Single substitutions in a nanobody designed against a Leptospirillum transcriptional regulator-like protein

The site addressed on this transcriptional regulator-like protein from Leptospirillum poses a problem of mixed chemistry. Aromatic and aliphatic side chains lie among charged ones, beside a strand whose backbone offers hydrogen bonds. A binder has to fit this surface while compensating for the water it displaces from polar groups. All structures and binding effects described here are computational estimates and remain to be confirmed by experiment.

Target sequence: MRKVVIQVENLEKGLNRFKTAWETGEPQGEFVTFDSVEVLLKTITTKRWELLRVLQKNGPMGIRPLARLLGRDVKNVHSDIQPLKEIGLIEDHENGVWVPFDQIESHIVLASVA

Starting nanobody sequence: EVQLVESGGGLVQPGGSLTLSCAASGFTVGDEPMAWYRQAPGKKRELVAGIAVDGDTEYMDSVKGRFTISRDNAKNSVYLQMNSLRAEDTAVYYCATFLTRQLPGINLSRDLWGQGTLVTVSS

Numbering is sequential along each chain and follows no antibody scheme. In the starting model, binder P33, A35, Y37, L47, E58 and F98 gather around W22 on a target helix, while the binder's CDR3 loop pairs backbone to backbone with target G29, F31, T33 and D35. Each variant is one substitution in the incumbent, the best design so far, and is compared with it.

The first variant is S109M, in CDR3, where the serine meets the target only through a backbone hydrogen bond with F31. The modelled interaction gets stronger, and this variant becomes the incumbent. Methionine keeps the bond and also lies against G14 and F18 of the target helix. That added nonpolar contact may account for the gain in this background.

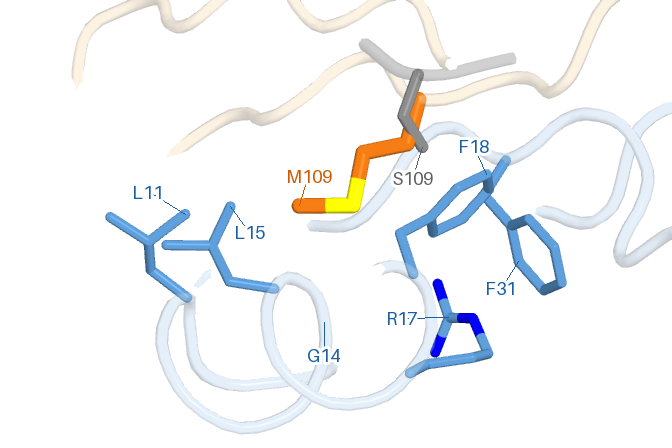
S109M is shown with the old side chain in gray, the new one in orange, and target residues including G14, F18 and F31 in blue. These views use one predicted model apiece and draw its polar contacts as dashes; only those that persist from model to model count as bonds in the text.

I106Y replaces a CDR3 isoleucine that rests against target F34 and I87. The substitution is computed to be strongly unfavorable. Tyrosine retains both neighbors and hydrogen-bonds to target E86, and binder P33, E58 and M109 gain contacts, but binder R101 loses its hydrogen bond to the E86 backbone. The bulky ring probably forces a rearrangement that costs more than the new contacts return.

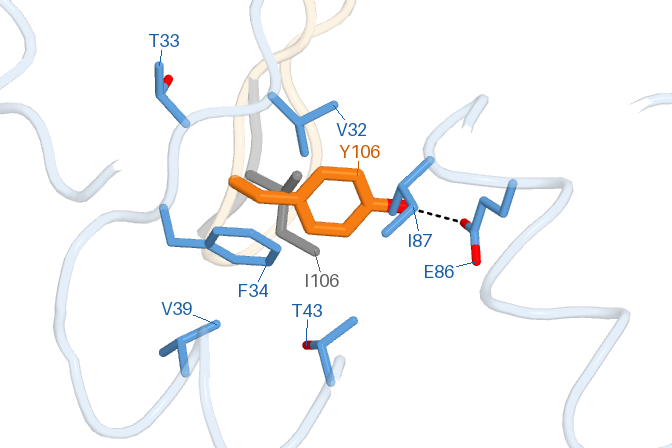
I106Y is shown with target F34, E86 and I87.

Binder R110, also in CDR3, forms a salt bridge with target E30 while sitting near the like charge of target R2. With R110Y, the modelled interaction gets much weaker. Tyrosine still touches E30 but cannot pair with its charge, which suggests that the salt bridge is worth more than relief from the repulsion.

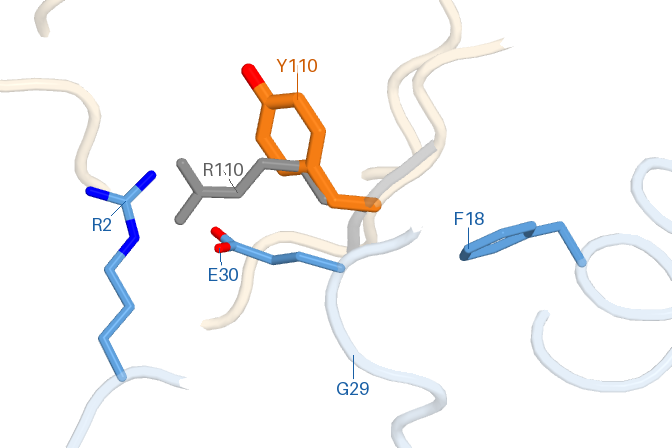
R110Y is shown with target R2 and E30.

M109E puts a carboxylate in place of the methionine lying against target G14 and F18. The calculation disfavors it. Glutamate keeps the backbone bond to target F31, touches that residue and forms a salt bridge with target R17, but it gives up G14 and F18 and approaches the like charge of target E9. Repulsion and the cost of desolvating a charge may outweigh the new ion pair.

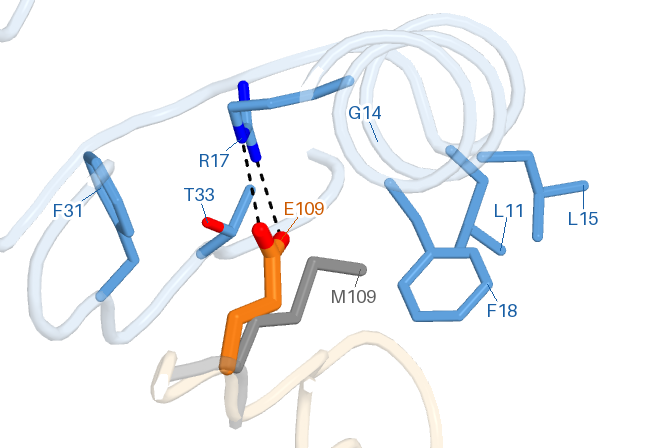
M109E is shown with target G14, R17, F18 and F31.

In CDR2, E58D shortens a side chain that hydrogen-bonds to target W22. This is predicted to be harmful. Aspartate has no consistent contact with the target, presumably because its carboxylate, one methylene closer to the backbone, falls short of the indole.

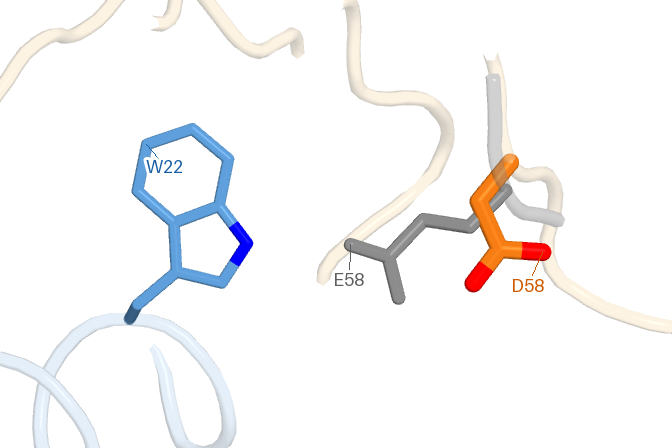
E58D is shown beside target W22.

D111V alters a CDR3 aspartate that lies against target P27 and Q28, hydrogen-bonds to the backbone of Q28 and G29, and pairs its own backbone with G29. The variant is strongly disfavored by the calculation. No reliable bound arrangement emerges, so its contacts cannot be described. Valine cannot accept side-chain hydrogen bonds, and their loss plausibly unfastens this end of CDR3.

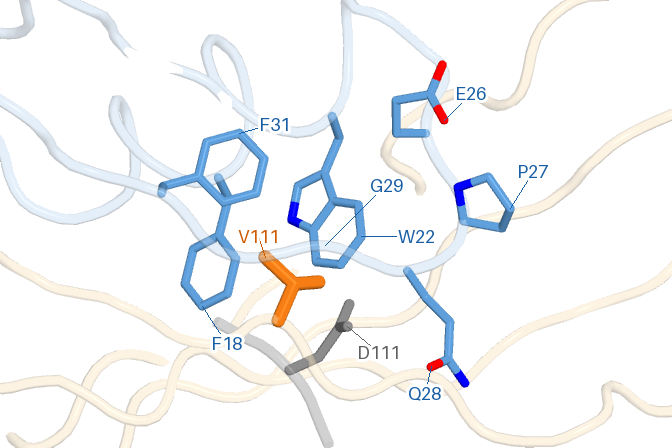
D111V is shown with the target loop around P27, Q28 and G29.

F98H changes a CDR3 ring that contacts F18, A21 and W22 on the target helix. The modelled interaction gets weaker. Histidine stays against F18 and W22 but loses A21, and a smaller, more polar ring seems a poorer match for this hydrophobic patch.

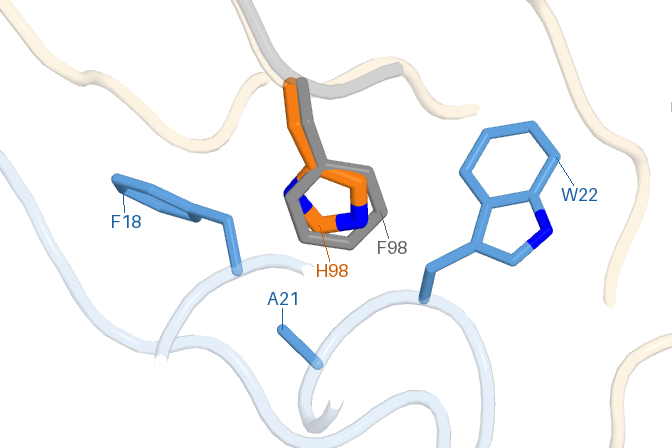
F98H is shown with target F18, A21 and W22.

G105A adds a methyl group to a CDR3 residue whose backbone hydrogen-bonds with that of target D35. It is computed to be unfavorable. The bond persists and alanine adds contact with target D35 and V39, so the contacts do not explain the result. The loop may need a backbone conformation that glycine adopts more easily.

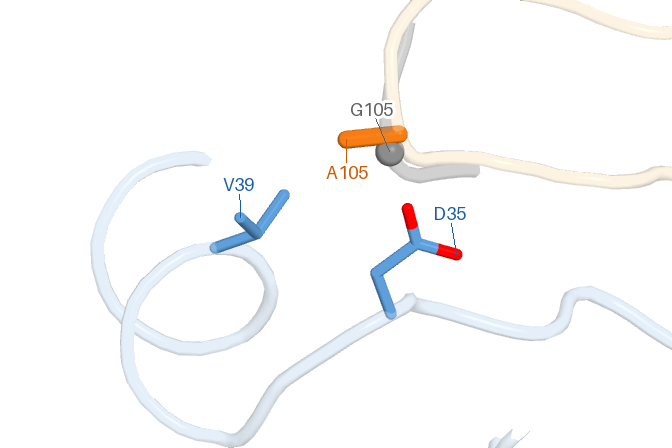
G105A is shown with target D35 and V39.

Next comes N107S, at a CDR3 position paired through its backbone with target T33. The calculation disfavors this substitution. Serine preserves the pairing and also touches target L11, leaving no lost contact to account for the outcome.

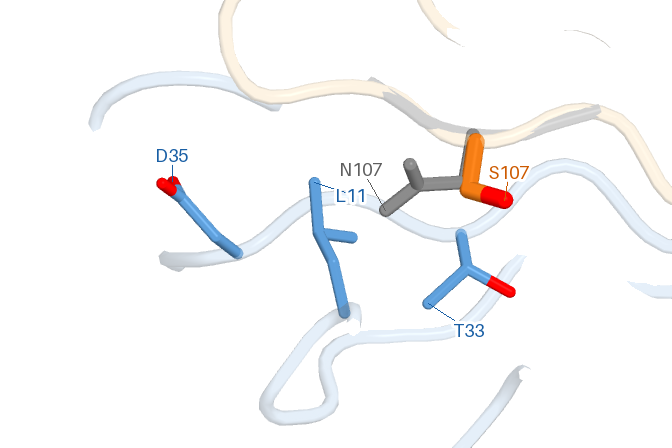
N107S is shown with target L11, T33 and D35.

I106V trims one carbon from the side chain that meets target F34 and I87. The change is predicted to be harmful. Valine reaches F34 but no longer I87. Taken with the tyrosine variant, this suggests a hydrophobic space closely matched to the size of isoleucine.

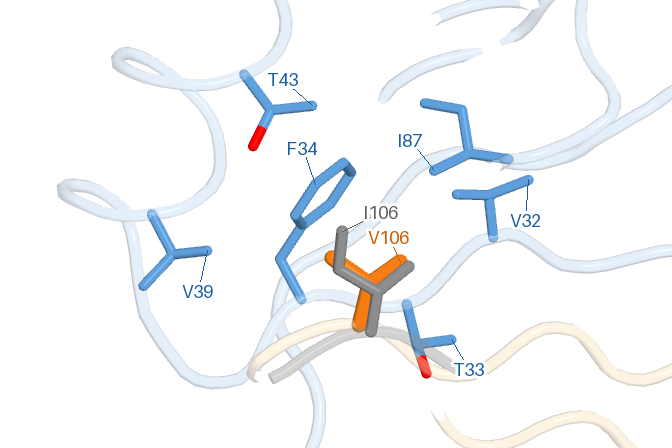
I106V is shown with target F34, I87 and their neighbors.

N107T places a beta-branched residue where asparagine bonds to the backbone of target T33. The modelled interaction gets weaker. Threonine keeps that bond and generally suits strands, so the cause is unclear. Since serine also falls short, asparagine may support the local loop shape in a way that target contacts do not reveal.

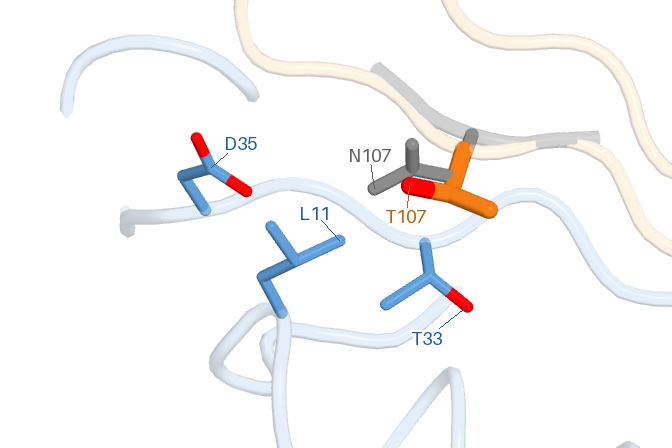
N107T is shown with target L11, T33 and D35.

R110I exchanges the arginine paired with target E30 for a branched hydrocarbon. This is computed to be highly unfavorable. Isoleucine touches E30 without a salt bridge, binder D111 loses its backbone pairing with target G29, and binder W113 loses contact with target P27. Both uncharged replacements point to the importance of the ion pair, and here the disturbance appears to spread to nearby residues.

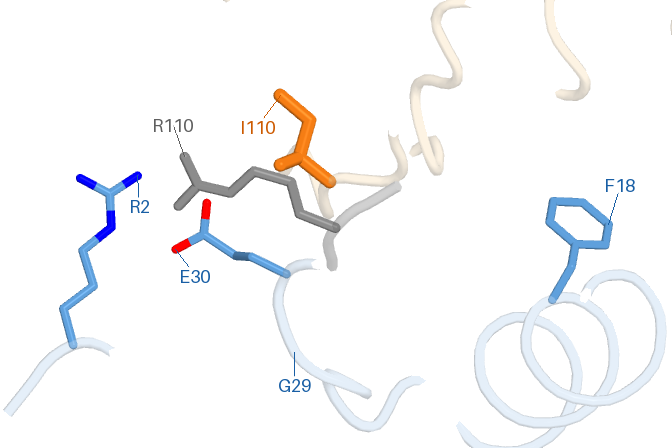
R110I is shown with target R2, G29 and E30.

M34S lies in CDR1, where methionine makes only glancing contact with target W22. The substitution is favored by the calculation and joins M109 in the incumbent. Serine is just as marginal at the interface, although binder E58 now rests against W22. The direct contacts offer no explanation, and the smaller residue may act by letting its neighbors settle differently around the tryptophan.

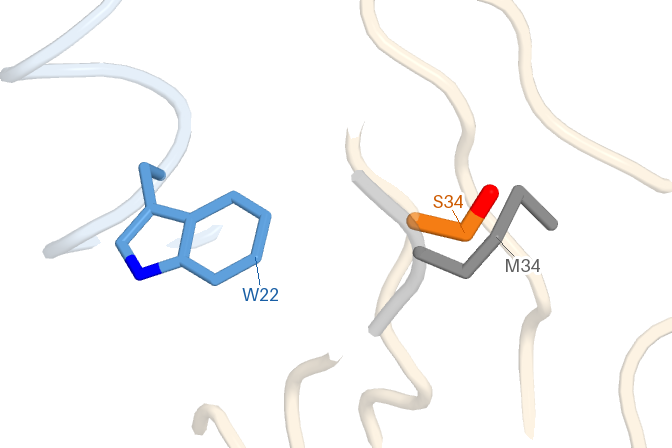
M34S is shown beside target W22.

M109S restores the starting serine in place of a methionine that now touches target G14, L15 and F18. The reversion is predicted to be harmless but brings no gain, so the incumbent keeps methionine. Serine retains only the backbone bond with target F31, and binder T100 loses contact with target F18. The earlier advantage of methionine may therefore depend on the rest of the sequence, and its helix contacts appear dispensable here.

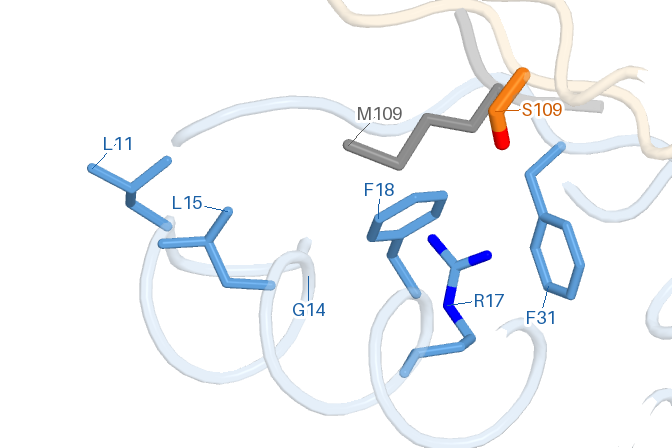
M109S is shown with target G14, L15, F18 and F31.

T100Y enlarges a CDR3 residue that touches target F18. The modelled interaction gets stronger, and the tyrosine is carried forward. Its ring spans target L11 and F18, while binder D111 gains contact with target A21. Fuller coverage of the nonpolar helix face is the likely benefit.

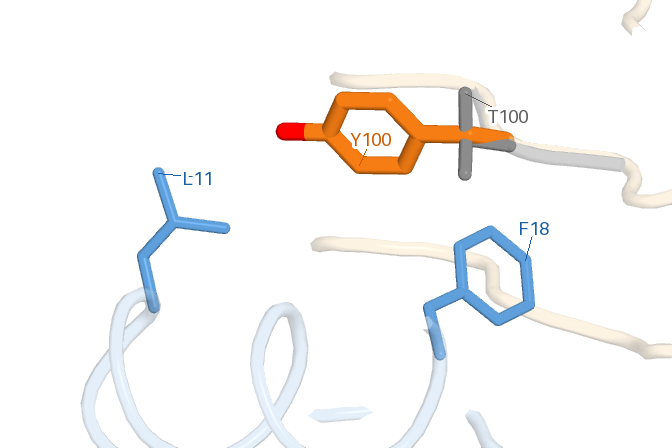
T100Y is shown with target L11 and F18.

L103I moves the branch point of a CDR3 side chain that leans on target E86. The modelled interaction is essentially unchanged, and leucine stays. Isoleucine makes the same contact, suggesting some tolerance of shape at this position.

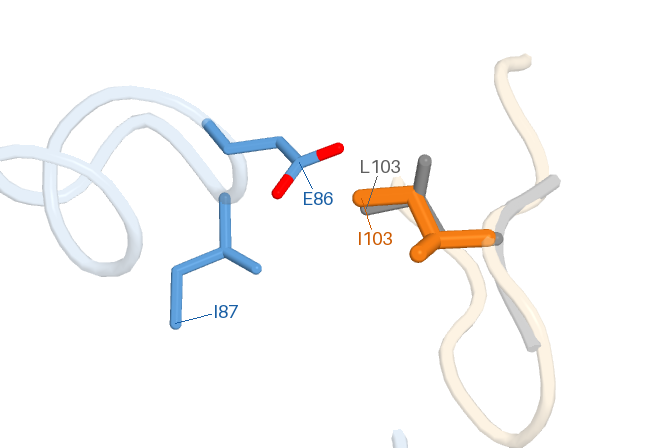
L103I is shown with target E86 and I87.

L108R introduces a charge where a CDR3 leucine sits against target V32 and I87. It is predicted to be harmful. Arginine forms a salt bridge with target E30 and a hydrogen bond to the I87 backbone, but it loses the leucine's nonpolar contacts and comes near the positive charge of target R2. The polar gains apparently do not repay those costs.

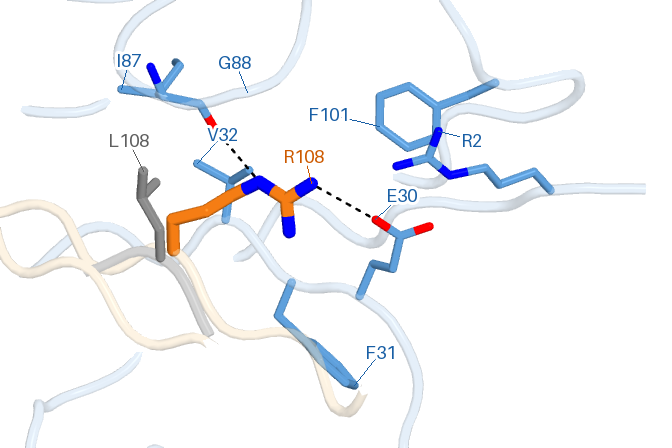
L108R is shown with target R2, E30, V32 and I87.

L103G removes the side chain that contacts target E86. The calculation disfavors the change. Glycine maintains no contact with the target and may also loosen the loop. Given that isoleucine is tolerated, the position seems to need aliphatic bulk more than one exact shape.

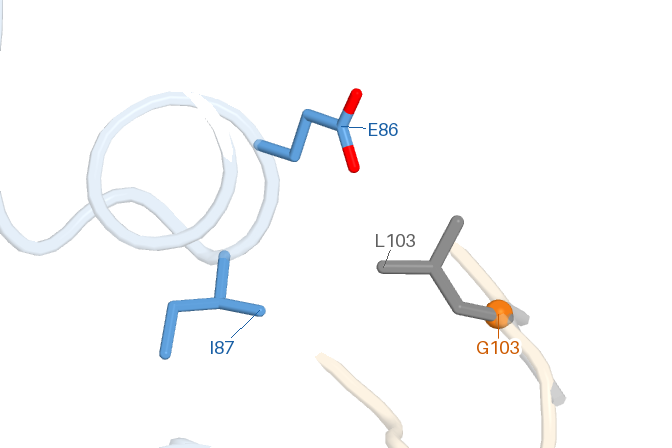
L103G is shown with target E86 and I87.

The best design overall carries M34S, T100Y and S109M. Its interface is predicted with confidence, and its modelled interaction is much stronger than that of the starting nanobody.

Final nanobody sequence: EVQLVESGGGLVQPGGSLTLSCAASGFTVGDEPSAWYRQAPGKKRELVAGIAVDGDTEYMDSVKGRFTISRDNAKNSVYLQMNSLRAEDTAVYYCATFLYRQLPGINLMRDLWGQGTLVTVSS

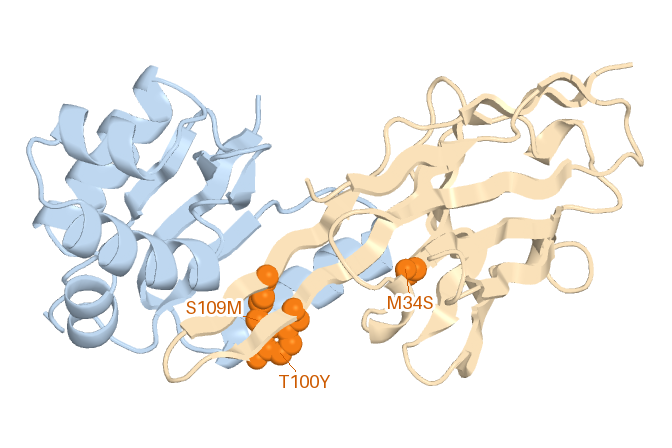
The final complex is shown with the target in pale blue, the binder in pale orange, and the side chains of binder S34, Y100 and M109 as orange spheres.

Against this target, the predictions favor a CDR3 that pairs its backbone with the target strand and flanking loops through binder positions 105, 107, 109 and 111. Along that stretch they prefer glycine at 105, asparagine at 107, and isoleucine at 106 and leucine at 108 against target V32, F34 and I87. Arginine at 110, paired with target E30, and aspartate at 111, bonded to the target loop backbone, appear especially important. Position 109 accepts methionine or, once S34 is present, serine.

On the target helix, the calculations favor binder F98 and Y100 as aromatic cover for L11, F18, A21 and W22. Target W22 remains enclosed by binder P33, A35, Y37 and L47, with a glutamate at 58 long enough to reach it. Serine is preferred to methionine at binder position 34, probably for indirect reasons, and either leucine or isoleucine serves at 103.

The largest predicted penalties come from removing the charged side chain at 110 or 111 and from placing tyrosine at 106. The calculations also argue against glutamate at 109, arginine at 108, histidine at 98, and shorter side chains at 58, 103 or 106. Several disfavored variants gain a hydrogen bond or salt bridge, so a new polar contact is best weighed against the fit it disturbs and the like charges it approaches.